# Designing an antibody Fv against a DUF551 domain-containing protein

The target is a DUF551 domain-containing protein from Nonlabens sp. YIK11.

Target sequence: MKWIKIDKDDLPKCEVLAANFQPKSRGYKEKMIGYLEKDNDLIICDNELEMLNHCTHYIDINKFDIKDA

Starting heavy and light chains, each numbered sequentially: VH: EVQLVESGGGLIQPGGSLRLSCAASGFTFSRATMSWVRQAPGKGLEWVSVISRSGKIKYADSVKGRFTISRDNSKNTLYLQMSSLRAEDTAVYYCARRQSTVLRYWGQGTMVTVSS VL: DIQMTQSPFTLSASVGDRVTITCRASQSDITDVNWYQQKPGKAPKLLIYAINILRSGVPSRFSGSESGTDFTLTISSLQPEDFATYYCQQSYSLPYTFGQGTKVEIK

Structure prediction before any mutation:
Amino acid sequence: MKWIKIDKDDLPKCEVLAANFQPKSRGYKEKMIGYLEKDNDLIICDNELEMLNHCTHYIDINKFDIKDA
Amino acid sequence: EVQLVESGGGLIQPGGSLRLSCAASGFTFSRATMSWVRQAPGKGLEWVSVISRSGKIKYADSVKGRFTISRDNSKNTLYLQMSSLRAEDTAVYYCARRQSTVLRYWGQGTMVTVSS
Amino acid sequence: DIQMTQSPFTLSASVGDRVTITCRASQSDITDVNWYQQKPGKAPKLLIYAINILRSGVPSRFSGSESGTDFTLTISSLQPEDFATYYCQQSYSLPYTFGQGTKVEIK
């Protein structure tokens, strides 16, 4: 499982696990599952009710063959 | 142009019920996360409730169990059903649209007065 | 719940003054603090979001900054149209919470 660096000009359109890995930033190492959106220079993970700002990396969690419980 | 127009405010006695409406235009309402925010006369702003595009809902503790937020995407309308109204519910009620991380667009508000 | 403690409650200043309004969050490391301006009889108007990002069309004399749990709105040179009440708000987690407001009065 590898983190993908966000290309702000080519955002994934599916739900992802997003993270802020900007060192020394507010919210460093915070993570959220949601949809990535661009607002000016800000990349946001939106889980409909709450948000994670300053996302830098993601994992496409839908690429894994995970069986339902 | 985004427009939000609240209606349904008025004078009501304690214990009464009232339904507020917010007519929305200028954006894809069915994909928007919408909130109600209120302001008592001469007081600050208080967030009341939110409904997401998929129908996820949260309430402020002060209104939980008494207020119900809902939406009708076919009519581009947000609702707040208020019941068991108290004097402390007296406020201007604003409809607000979240965009990105913030309540970016606000209506002009509708006044609810709860008084004997 | 995250509490936002805003100060001062009232501020008097002259045109041209540098004005500073502060909100203290009850929790560290929040990333979503917004600032709104409200004039009498009007809805709040967004000025700044995500701590320091100016909404398009907002004059550059407005700025946002942060230090630890303190968040600051600065007006670098107060103008007559800036008399209003200002609110901070966190939108980092639900329930969203607002500061109590700061009324800026122009002398």

All structures and outcomes here are computed predictions, not laboratory measurements.

## 1. Heavy R98M

Heavy Arg98, in CDR-H3, forms a salt bridge with target Asp46, hydrogen-bonds to the backbone of target Glu48 and Leu49, and rests against target Met51. What is the verdict on R98M?

Prediction: Strongly detrimental. The mutant cannot be placed on the target with confidence. Methionine is long but lacks arginine's charge and hydrogen-bond donors, which probably anchor this loop.

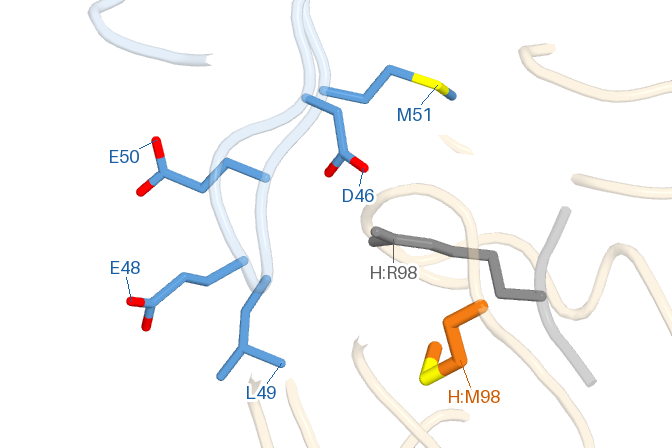
Heavy R98M near target Asp46, Glu48, Leu49 and Met51, with the old side chain gray, the new one orange and target residues blue. Each close-up shows one of several predicted models, with close polar atoms joined by dashes; the text follows the consensus of the predictions, so the two can differ.

## 2. Heavy T101V

Heavy Thr101, in CDR-H3, lies against target Ile44 and Met51. Would you call T101V a gain or a loss for binding?

Prediction: Seemingly a gain. Valine touches the same pair, and trading a hydroxyl for a methyl likely suits their nonpolar surface. Elsewhere, light Asp29 picks up contacts with target Arg26 and Gly27, though it nears the like-charged target Glu30. This mutant becomes the best design so far.

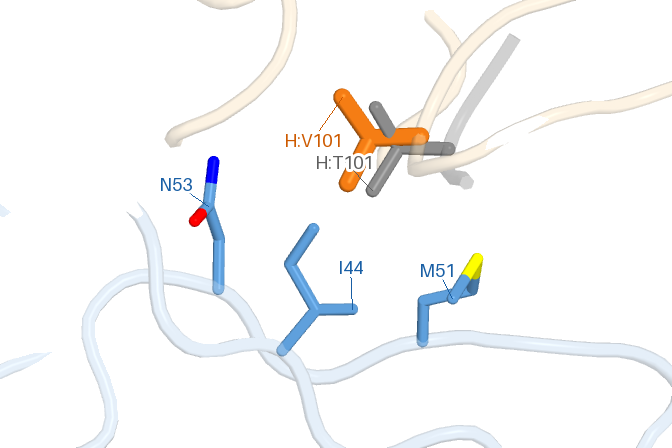
Heavy T101V with target Ile44, Met51 and Asn53.

## 3. Light D29I

Light Asp29, in CDR-L1, now touches target Arg26 and hydrogen-bonds to the backbone of target Gly27, close to target Glu30. Does the uncharged D29I make the binder stickier?

Prediction: No, less sticky. Isoleucine's backbone bonds to target Arg26, but the Gly27 bond disappears, and light Ile30 and Thr31 lose their contacts with target Arg26. These losses apparently outweigh any relief from repulsion.

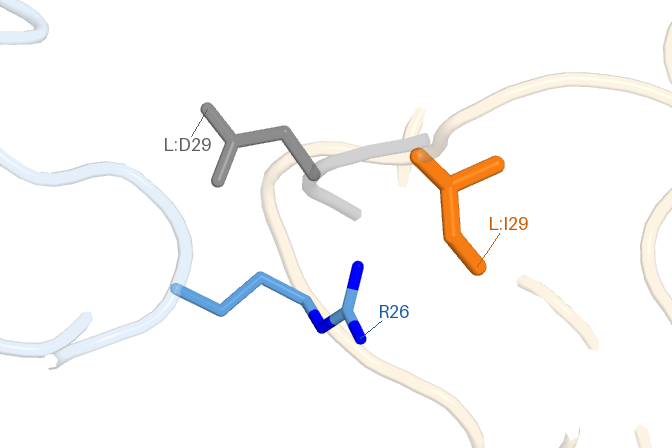
Light D29I with target Arg26, the old binder overlaid on the new pose.

## 4. Light I53R

Light Ile53, in CDR-L2, leans on target Leu42. Would an I53R mutant lose grip?

Prediction: Yes, its grip would loosen. Arginine still touches target Leu42 and adds a salt bridge to target Asp41, while light Asp29 slips off target Arg26. The bridge may not repay the cost of putting a charge beside leucine.

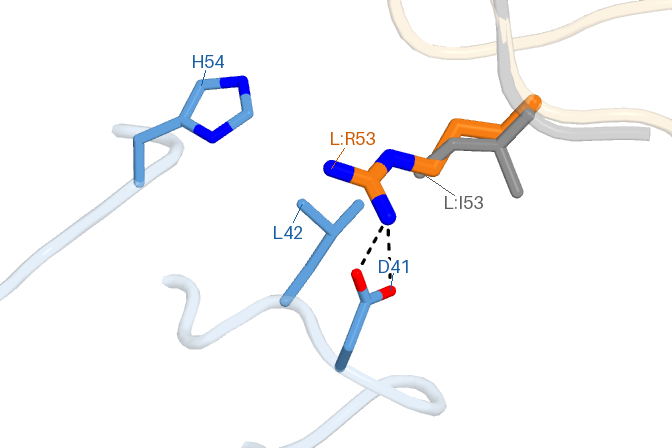
Light I53R with target Asp41, Leu42 and His54.

## 5. Heavy S100D

Heavy Ser100, in CDR-H3, sits against target Asp39 and hydrogen-bonds to it. Your verdict on S100D?

Prediction: Highly detrimental. No reliable binding arrangement emerges. The likely cause is that a hydrogen-bond donor gives way to a negative charge facing another negative charge.

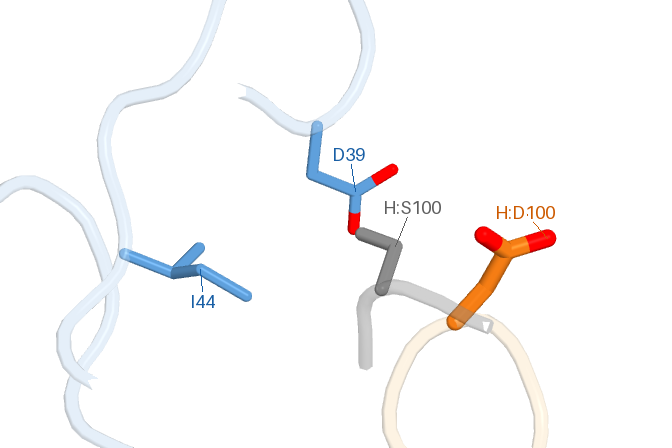
Heavy S100D with target Asp39 and Ile44.

## 6. Heavy S52G

Heavy Ser52, in CDR-H2, touches and hydrogen-bonds to target Glu48. Is S52G a gain or a loss, in your view?

Prediction: Seemingly a gain. Glycine only grazes target Glu48 and Leu49, while heavy Arg53 trades its salt bridge with target Glu48 for a hydrogen bond from its own backbone. Glycine may let the loop settle more comfortably around that glutamate. The edit joins heavy T101V in the best design so far.

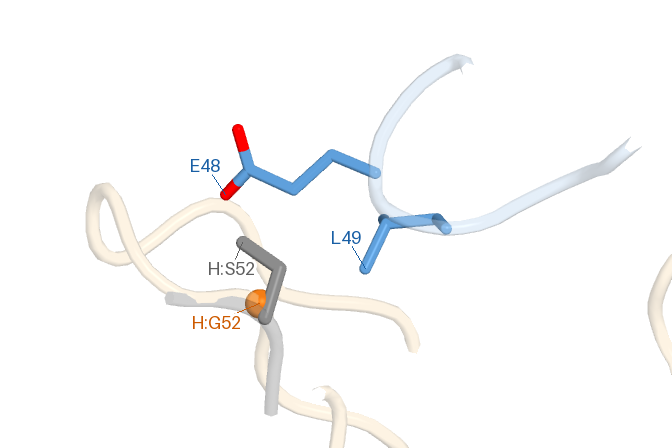
Heavy S52G with target Glu48 and Leu49.

## 7. Heavy R98N

Heavy Arg98 still engages target Asp46, Met51 and the Glu48 backbone. Does the polar replacement R98N make the binder stickier?

Prediction: No, far less sticky. As with methionine, the modelled complex is too uncertain to read. Asparagine can donate hydrogen bonds, so the position seems to need arginine's charge and reach as well.

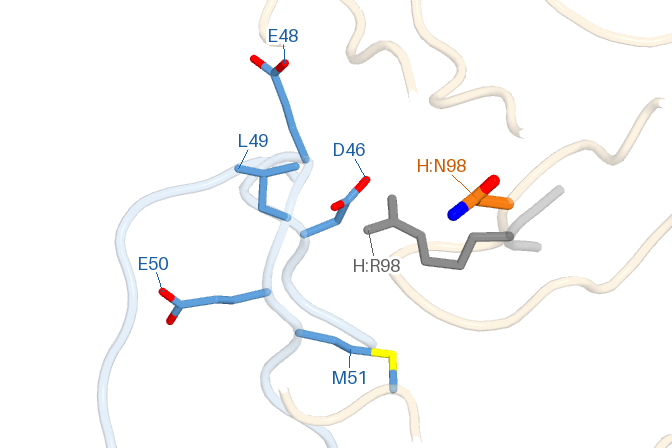
Heavy R98N with target Asp46, Glu48 and Met51.

## 8. Heavy G55N

Heavy Gly55, in CDR-H2, only brushes target Glu48. Would G55N loosen the binder's grip?

Prediction: No, its grip stays about the same. Asparagine makes equally little contact, which probably explains the indifference. The edit is not carried forward.

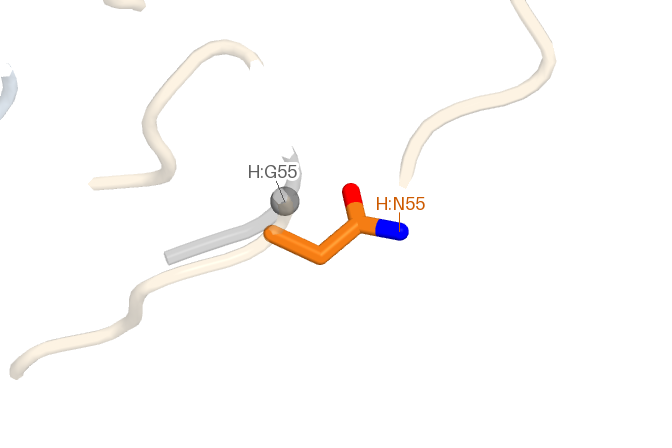
Heavy G55N, with no target residue near enough to draw.

## 9. Light I30S

Light Ile30, in CDR-L1, hydrogen-bonds through its backbone to target Arg26. What verdict would you give I30S?

Prediction: Severely detrimental. Serine bonds to target Glu30, and other contacts appear, including one from the light Ser28 backbone to target Arg26. However, light Asp29 lets go of target Arg26 and Gly27. Isoleucine's side chain may hold the loop in shape for its neighbors.

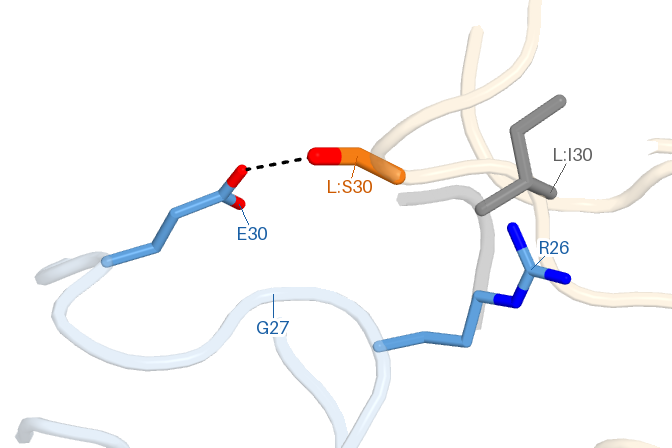
Light I30S with target Arg26, Gly27 and Glu30.

## 10. Light I30W

Light Ile30 therefore remains, with its backbone bond to target Arg26. Is the bulkier I30W a gain or a loss?

Prediction: Seemingly a large loss. Tryptophan spreads over target Arg26, Gly27 and Tyr28, yet light Asp29 again loses its contacts. Since a smaller and a larger residue share this effect, the loop probably depends on isoleucine's shape.

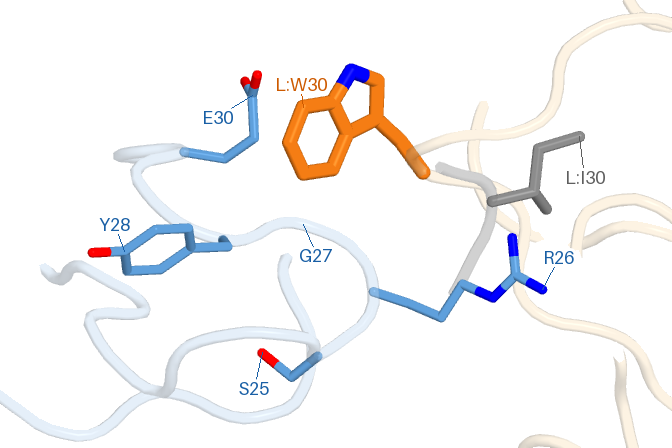
Light I30W with target Arg26, Gly27 and Tyr28.

## 11. Heavy K56I

Heavy Lys56, in CDR-H2, lies along target Glu48 and Leu49. Does K56I make the binder stickier?

Prediction: No, less sticky. Isoleucine touches the same residues, so the contacts do not explain the result. Lysine's charge may help near this acidic stretch even without a salt bridge.

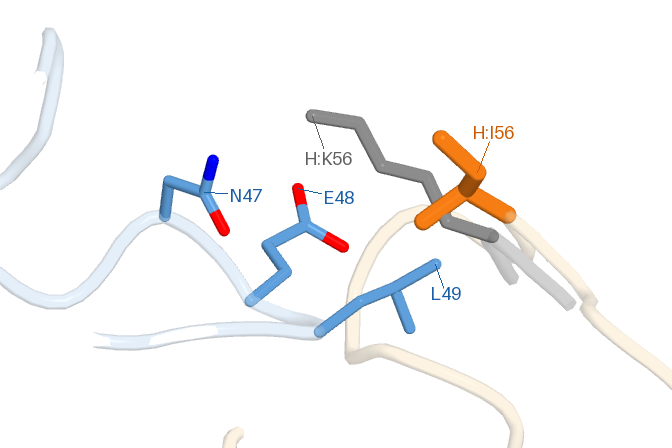
Heavy K56I with target Asn47, Glu48 and Leu49.

## 12. Heavy V101T

Heavy Val101 presses against target Ile44 and Met51. If V101T restored the starting residue, would the binder lose grip?

Prediction: Yes, its grip would loosen. Threonine keeps both contacts, but light Asp29 no longer rests on target Arg26, nor light Thr31 on target His54. The apparent preference for a nonpolar residue thus holds with heavy Gly52 present.

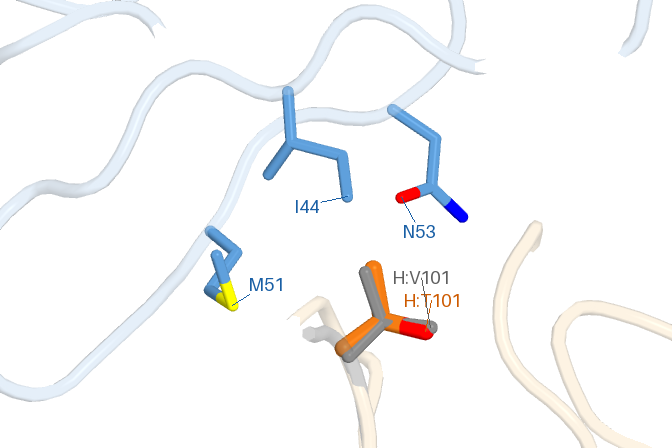
Heavy V101T with target Ile44, Met51 and Asn53.

## 13. Heavy T33V

Heavy Thr33, in CDR-H1, hydrogen-bonds to the backbone of target Glu48. The verdict on T33V?

Prediction: Neutral. Valine scarcely reaches target Glu48 and Leu49. The salt bridge from heavy Arg104 to target Asp39 also goes, as does light Leu94's packing against target Glu50. These losses do not explain an even outcome, though they suggest some contacts matter little. Threonine stays.

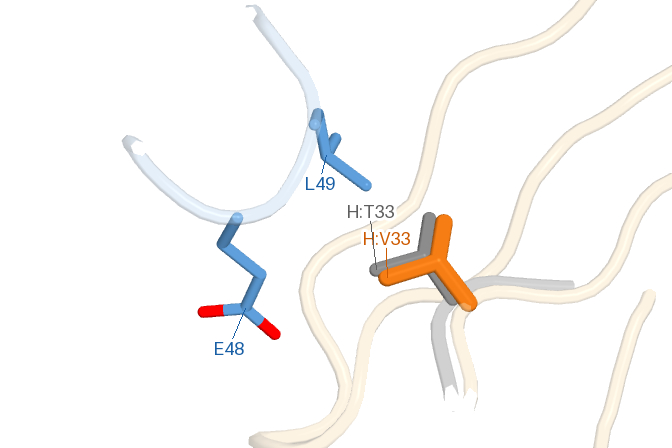
Heavy T33V with target Glu48 and Leu49.

## 14. Heavy V101S

Heavy Val101 still covers target Ile44 and Met51. Do you expect a gain or a loss from V101S?

Prediction: Seemingly a large loss. Serine keeps target Met51 and hydrogen-bonds to target Asn53, but gives up target Ile44, and light Asp29 disengages. Being smaller as well as polar probably makes serine a poorer fit than threonine.

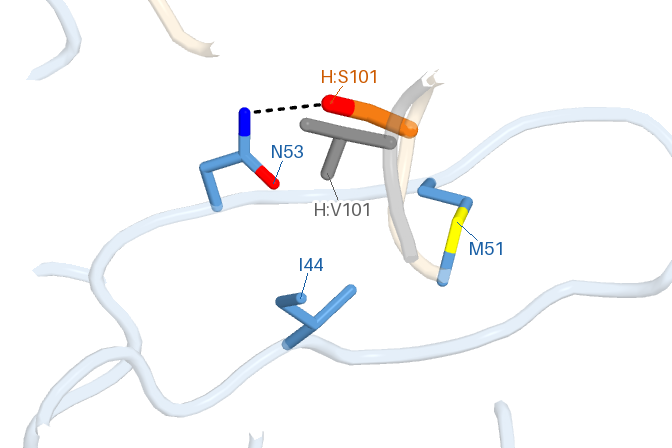
Heavy V101S with target Ile44, Met51 and Asn53.

## 15. Light D29V

Light Asp29 still meets target Arg26 and the Gly27 backbone, near target Glu30. Does D29V make the binder stickier?

Prediction: No, far less sticky. Valine finds no lasting contact, light Tyr92 loses target Glu30, and light Leu94 stops resting on target Glu50. As with isoleucine, light Tyr96 gains a bond to the target Leu49 backbone, apparently without compensating. Aspartate's polar side chain likely helps seat the light chain.

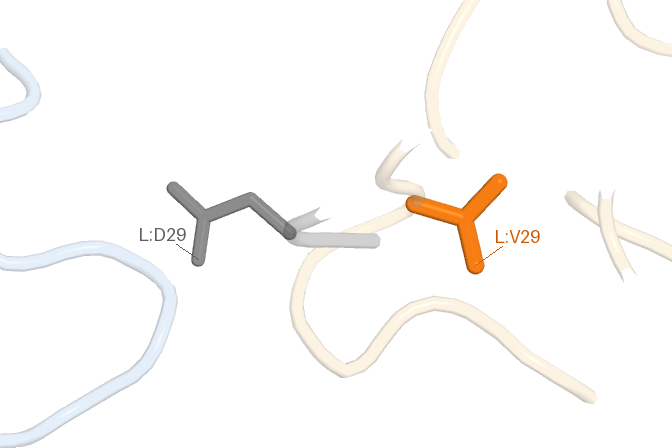
Light D29V, the old binder overlaid on the new pose, with no target residue near enough to draw.

## The best design overall

The best design carries heavy T101V and heavy S52G. It is predicted to be far better than the start, with moderate confidence in its modelled interface.

Final sequences: VH: EVQLVESGGGLIQPGGSLRLSCAASGFTFSRATMSWVRQAPGKGLEWVSVIGRSGKIKYADSVKGRFTISRDNSKNTLYLQMSSLRAEDTAVYYCARRQSVVLRYWGQGTMVTVSS VL: DIQMTQSPFTLSASVGDRVTITCRASQSDITDVNWYQQKPGKAPKLLIYAINILRSGVPSRFSGSESGTDFTLTISSLQPEDFATYYCQQSYSLPYTFGQGTKVEIK

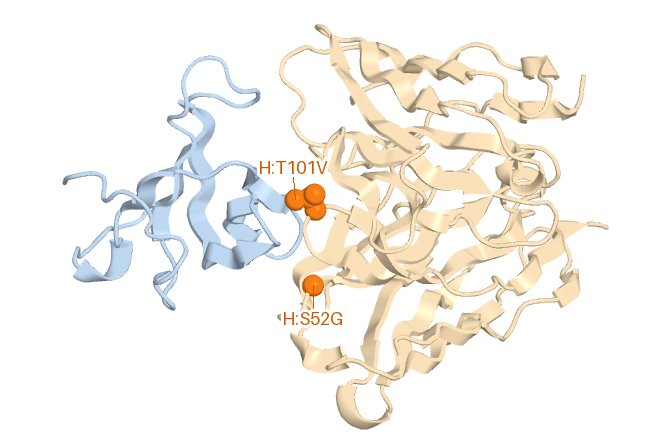
The final complex, target pale blue and binder pale orange, with side chains that differ from the start as orange spheres.

## What does this target want from a binder?

The predictions favor positive charges and hydrogen-bond donors facing the target's acidic residues: heavy Arg98 at target Asp46, heavy Ser100 at target Asp39, and heavy Lys56 near target Glu48. They also favor glycine at heavy 52, leaving heavy Arg53 and Ser54 to hold target Glu48.

At the nonpolar patches, they prefer branched hydrophobic residues, with heavy Val101 on target Ile44 and Met51, and light Ile53 on target Leu42. Beside target Arg26 and Gly27, they favor keeping light Asp29 and Ile30. Heavy 33 and 55 each tolerate the one substitution tried.

The predictions argue against removing the charge at heavy 98, placing an acid at heavy 100 or a hydroxyl at heavy 101, making light 29 hydrophobic, and greatly resizing light 30. A new hydrogen bond or salt bridge does not by itself improve predicted binding, so judge each edit by what the rest of the interface loses too.